The target is a lipocalin-like domain-containing protein from Roseivirga, possibly just one domain of it. The site consists mostly of β-strands and nearby loops, and the binder is a 73-residue minibinder.

Target sequence: MFRFKKRTFLFLLTVVSCFFLTSCRYEEPPITHITNPDFFTTWVFSEENAVCNQGSAYIGNSQGQSIELKTLSNFTYEYTINGELVQSGSFIALSEKITFTPPIFSNSIDINSTYVLTGPNLVITTTELLNSGSAETCTVKRAYNRKR

Starting binder: QTFREDYRETEELIRRNPDAEEVERAFRRLMRRWRNSRLSAKERFKYYQLMRKLAILLASRKGSPYEFYFFDQ

Predicted structure:
């Protein structure tokens, strides 16, 4: 009886430790200083378009909502809704790839997000799994405008 | 009740490969909770993300475009 309790306790500790050890984060590229300096500003959400194999969804920003992504030159971000902070963290941006930690757009099976700057416009593109049990994916484009 | 419960129920629904009617009912239920003026900005953002998943799924099941807008309460 005493031996069973010790074995059960050690097994549970081992399983928990393995979970922590096997909770490997995907490898992030090193922070780089080649990020386009125009990226470091405040971006106002305009719309989201998701295009899937069999359908599409448009999510607009209605009147009276201000959804903002602020990117700072120290590689931190703040996400706000109507002036209230809802999430903050760090990011890594290369010439074409961007990753937020913690994720803003979360839940994709592919965390490779890309971004394109065109004048005052920012588009962040992600791939999302529509249903975990199927191969259905969507390409999601989120459009932002430079604030001001 | 809580966002964690709504998230779990919604993910379980999605896993059952729901039809358009089931998705639409879930979306309308979440919309009523999202309109609750007592939600914090963080809670509204979490519900927005959950509702956008359902909107995308609904469009896929109907084979047609779907539009959703953030509304000020």

The binder lays its third helix across the site, while a short strand near its C-terminus pairs with the target backbone at Ser56, Tyr58 and Gly60. All structures and binding changes here are computed predictions, and none was measured. Each variant carries substitutions in the binder and is compared with the baseline, the best design up to that point.

I56P replaces a third-helix isoleucine that packs against target Ala50 and Cys138. It is predicted to diminish binding greatly, and no reliable bound structure emerges. Proline cannot donate a backbone hydrogen bond, so it probably distorts the helix as well as giving up nonpolar packing.

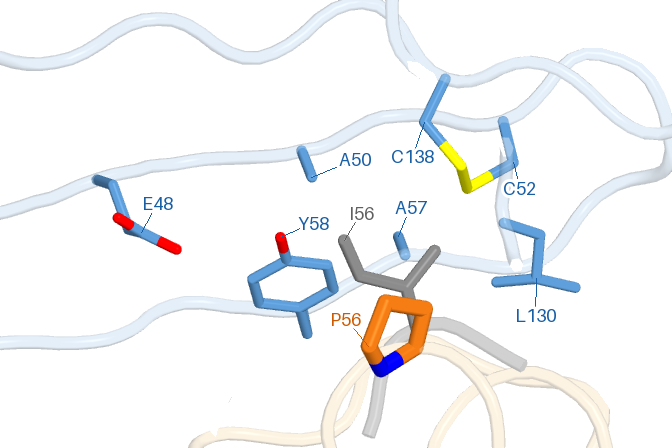
I56P near target Ala50, Leu130 and Cys138, with the old side chain gray, the new one orange and target residues blue. Here and below, any dashes link polar atoms that lie close in one sampled model; the discussion ignores those that don't recur across predictions.

R52K+A59L changes two residues on the same helix. Binder Arg52 forms salt bridges with target Glu48 and Glu128, close to the target's positive Arg142, and binder Ala59 rests against target Ser56. Predicted binding drops sharply, leaving no convincing complex. Lysine keeps the charge but may not span both glutamates as arginine's broad guanidinium group does, or leucine may crowd Ser56. The pair cannot separate these possibilities.

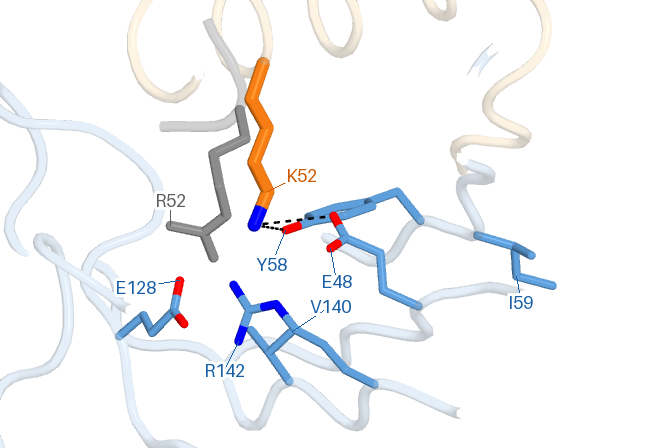
R52K with target Glu48, Glu128 and Arg142.

R52N alone puts a short, neutral amide in place of the arginine that bridges those target glutamates. The substitution is predicted to diminish binding severely, and the binder has no dependable placement. Here the loss belongs to position 52, most likely because asparagine has neither the charge nor the reach to engage the acidic pair.

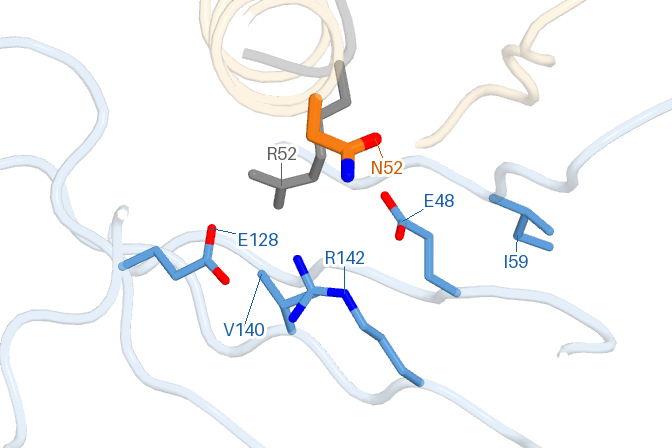
R52N with target Glu48, Ile59 and Glu128.

R52M+Y69M exchanges that salt-bridging arginine along with binder Tyr69, which lies against target Tyr58 and Gly60. The result is a large predicted loss, with no trustworthy docking. Methionine is long but uncharged, suggesting that length alone is insufficient at 52, though removing the ring at 69 could also contribute.

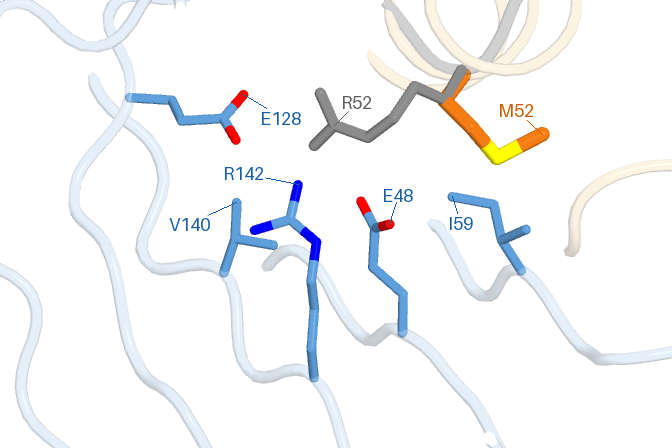
R52M laid onto the baseline pose, near target Glu48, Glu128 and Arg142.

Q49N+R52Y shortens binder Gln49, which hydrogen-bonds to the backbone of target Ile104, and swaps the arginine at the glutamate pair for an aromatic ring. This too is predicted to diminish binding heavily, without a credible complex. Tyrosine cannot make salt bridges, which could be explanation enough, so little can be concluded about Asn49.

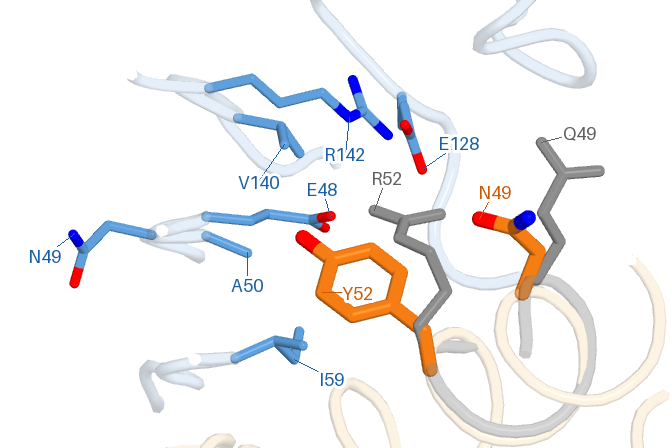
Q49N+R52Y laid onto the baseline pose, near target Glu48, Ile59 and Glu128.

F45A+Y48V trims two aromatic residues from the helix. Binder Phe45 packs against target Tyr79, Ile81 and Val86, and binder Tyr48 hydrogen-bonds to target Glu48. Modelled binding falls steeply, and the binder's position becomes uncertain. Alanine would leave that hydrophobic patch largely uncovered, while valine has no hydroxyl and suits helices poorly. Either change could be responsible.

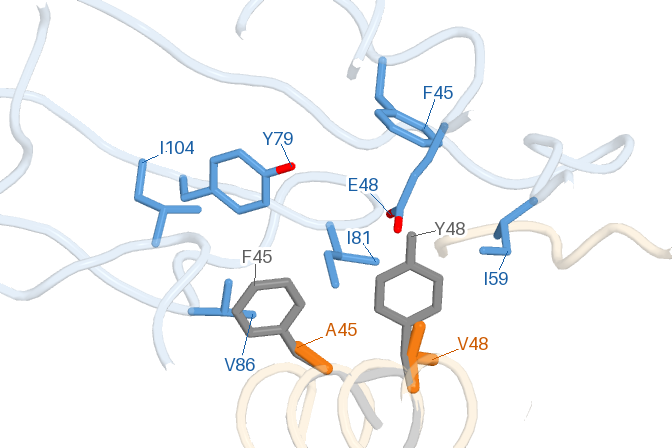
F45A+Y48V laid onto the baseline pose, near target Glu48, Tyr79, Ile81 and Val86.

D72Y alters the binder's tail, where Asp72 only grazes target Ser62 and Gln63. Binding is predicted to stay about the same, so the starting design remains the baseline. Tyr72 packs on target Ile81 and Val86 and makes backbone hydrogen bonds with Gln65 and Asn82. However, the binder shifts, gaining some contacts while losing others, including a strand-pairing bond to target Ser56. The gains and losses may simply cancel.

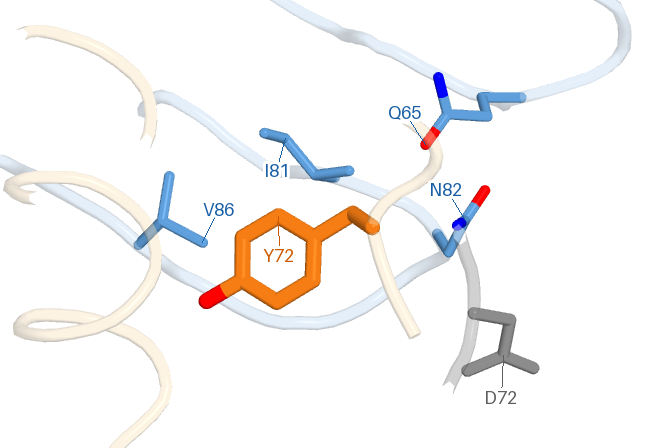
D72Y with the old binder laid onto the new pose, near target Gln65, Ile81, Asn82 and Val86.

K53E+D72I reverses the charge of binder Lys53, which has no consistent target contact, and replaces the same loosely engaged aspartate. The pair is predicted to diminish binding drastically, and no well-defined complex forms. The old contacts do not explain this. A glutamate beside binder Arg52 might be repelled by the target's acidic residues, but isoleucine could also be at fault.

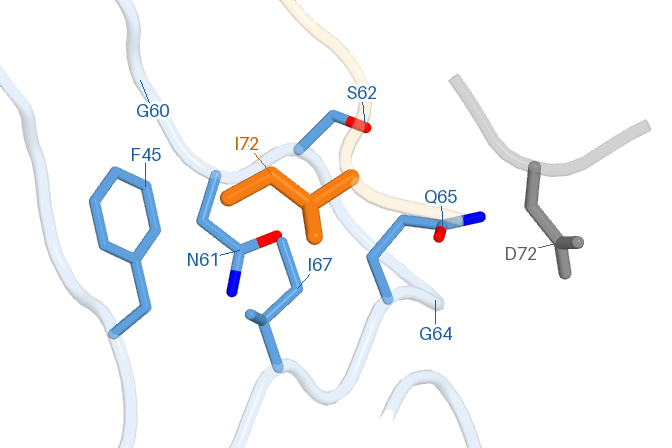
D72I laid onto the baseline pose, near target Ser62, Gln65 and Ile67.

F45W enlarges the ring that sits on target Tyr79, Ile81 and Val86. It is predicted to boost binding, and this variant becomes the baseline. Trp45 keeps those partners and also reaches target Ile104, so the broader indole probably covers the hydrophobic patch more fully. The gain comes even though binder Gln49 loses its hydrogen bond to Ile104 and binder Arg61 its salt bridge to target Glu136.

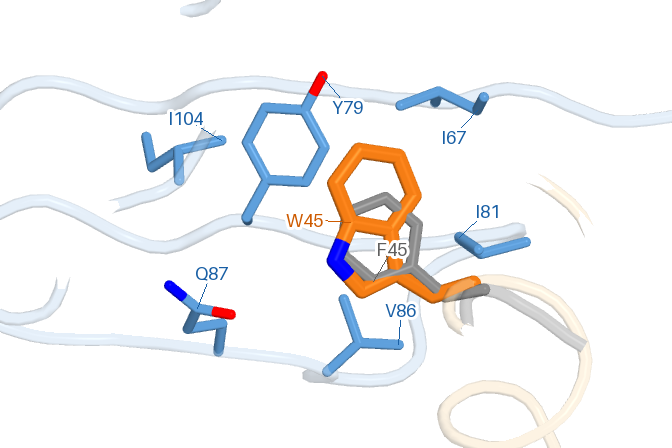
F45W with target Tyr79, Ile81, Val86 and Ile104.

R44S, on the F45W baseline, removes a helix arginine that just brushes target Gln65 and Ile81. Predicted binding is essentially unchanged, and the substitution is not kept. Ser44 still skims Ile81, and a few contacts rearrange elsewhere, with binder Lys53 picking up a salt bridge to target Glu128. Position 44 seems too peripheral to matter much.

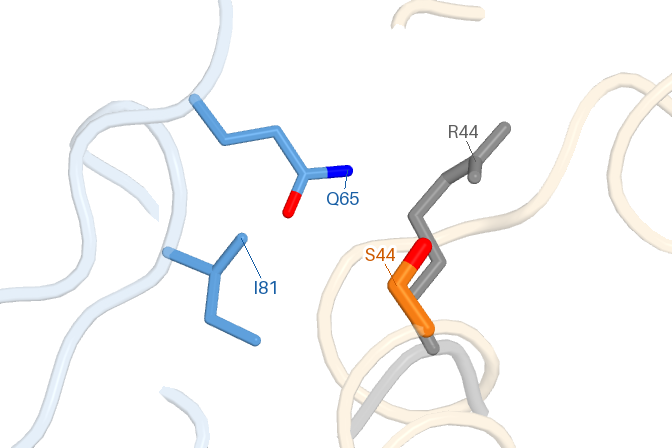
R44S with target Gln65 and Ile81.

Y66I+D72F changes both the strand and the tail. Binder Tyr66 pairs through its backbone with target Ser56 and Tyr58, and in this baseline Asp72 has a backbone hydrogen bond to target Ser62. Together they are predicted to boost binding, and both join F45W in the new baseline.

Ile66 preserves the pairing, as suits a β-branched residue that favors strands. Phe72 packs against target Ile67 and Ile81 and makes a backbone hydrogen bond with Gln65, plausibly anchoring the tail on nonpolar surface. Elsewhere, binder Trp45 gains a hydrogen bond to target Gln87, Gln49 recovers its bond to target Ile104, and Arg52 packs on target Ile59, while Tyr48 lets go of target Glu48. This comparison cannot divide the credit between the substitutions.

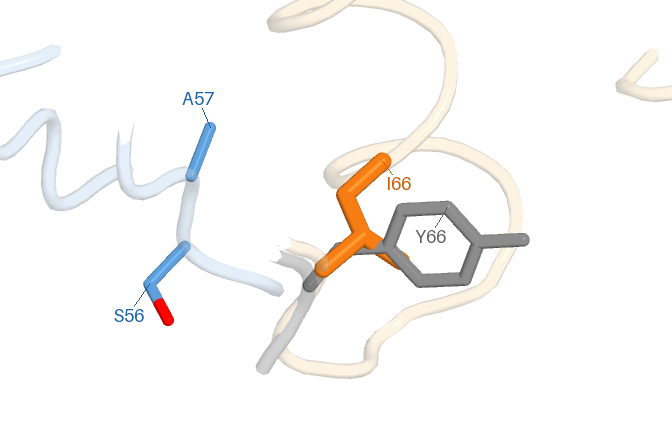
Y66I with target Ser56 and Ala57.

S64R puts a long, charged side chain in a binder loop where serine hardly meets target Gly55 and Ser56. No appreciable change in binding is predicted, and the baseline stands. Arg64 is just as detached from those residues, so it probably points mostly into solvent.

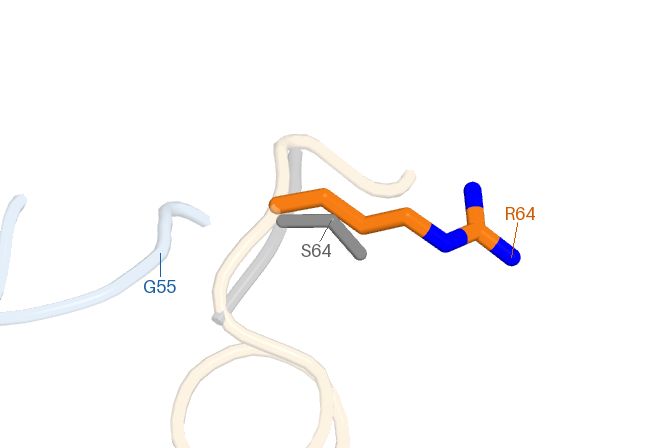
S64R with target Gly55.

S60A removes the hydroxyl through which binder Ser60 hydrogen-bonds to target Glu136. It is predicted to diminish binding and is dropped. Ala60 makes only glancing contact with target Gln54 and Ser56, and the binder shifts. Binder Trp45 trades its bond to target Gln87 for contacts with Ile104, and Arg52 loses packing against target Glu48 and Ile59. The serine's hydrogen bond may help hold the whole helix in place.

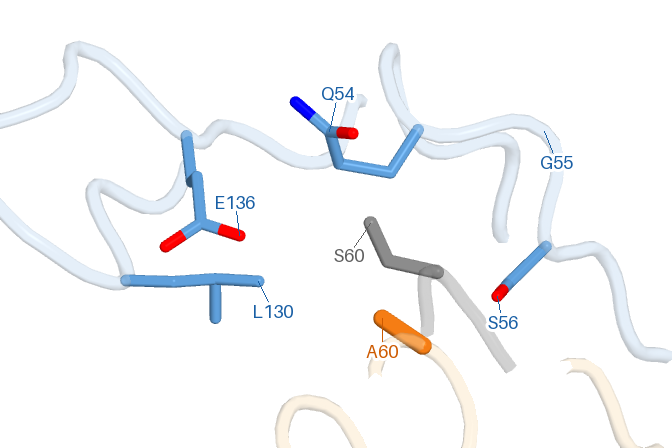
S60A with target Gln54, Ser56 and Glu136.

F72V shrinks the tail residue that packs on target Ile67 and Ile81 and bonds through its backbone to Gln65. Predicted binding weakens, so phenylalanine stays. Val72 retains the backbone bond but packs only against Gln65, and binder Ser60 loses its bond to target Glu136. Valine is apparently too short to reach the isoleucines. This isolates a contribution from Phe72, although the earlier neutral tyrosine result, on a different baseline, cautions that a ring here does not guarantee a gain.

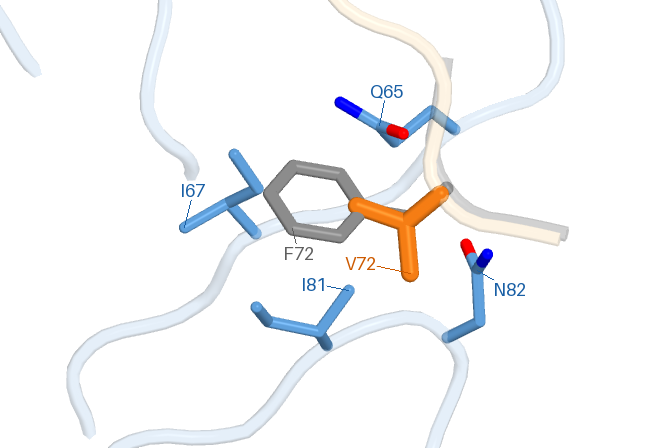
F72V with target Gln65, Ile67 and Ile81.

F71Y adds a hydroxyl to the binder ring resting on target Ser62. The prediction is for much the same binding, and the baseline is retained. Tyr71 packs on Ser62 as before, and its hydroxyl finds no target partner, which likely explains the indifference.

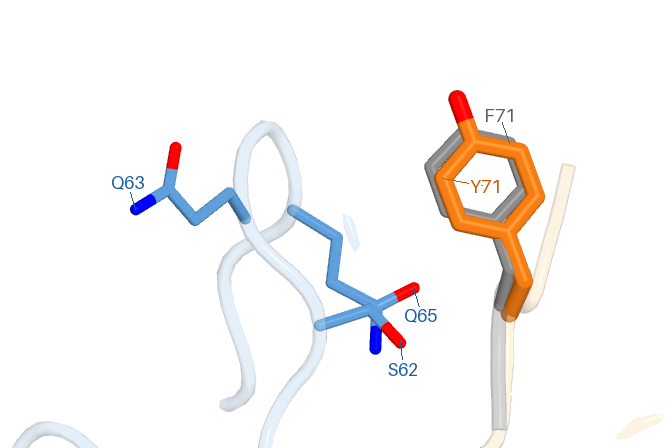
F71Y with target Ser62, Gln63 and Gln65.

F68Y+F70L alters binder Phe68, whose backbone pairs with target Tyr58 and Gly60, and binder Phe70, which packs on target Ile59 and makes backbone hydrogen bonds with Ser62 and Gln65. The combination is predicted to diminish binding and is not adopted. Tyr68 keeps the pairing, but Leu70 gives up the phenylalanine's contacts and only grazes target Gly60. Binder Trp45 and Gln49 also lose their hydrogen bonds to the target. The contacts point toward position 70, though neither substitution is tested alone.

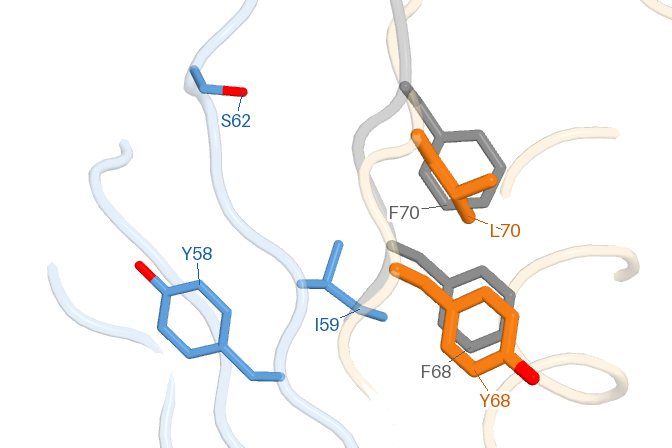
F68Y+F70L with target Tyr58, Ile59 and Ser62.

The best design overall is F45W+Y66I+D72F. It is predicted to bind far better than the starting design, and its interface is modelled with confidence.

Final binder: QTFREDYRETEELIRRNPDAEEVERAFRRLMRRWRNSRLSAKERWKYYQLMRKLAILLASRKGSPIEFYFFFQ

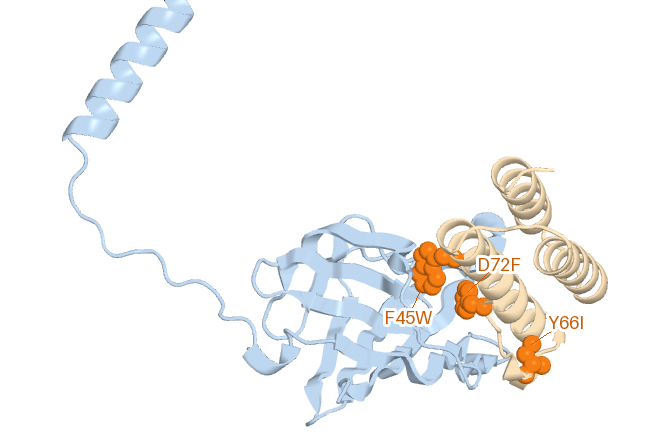
The final complex, with the target pale blue, the binder pale orange and the side chains that differ from the start as orange spheres.

For this target, the predictions favor a binder whose helix carries a large aromatic at 45, with tryptophan the best tried, over target Tyr79, Ile81 and Val86. They also favor arginine at 52 to engage target Glu48 and Glu128, a helix-compatible nonpolar residue at 56 against target Ala50 and Leu130, and a serine hydroxyl at 60 for target Glu136. Beyond the helix, they favor backbone pairing from binder positions 66 and 68 to target Ser56, Tyr58 and Gly60, and phenylalanine at 72 to reach target Ile67 and Ile81. Phenylalanine at 70, against target Ile59, is probably worth keeping too.

Binder positions 44, 64 and 71 tolerate the substitutions tried. The predictions argue against proline in the contact helix, replacing Arg52, removing the hydroxyl at 60 and shrinking Phe72. Small residues at 45 and 48, glutamate at 53 and leucine at 70 are also suspect, though each appears only alongside another substitution.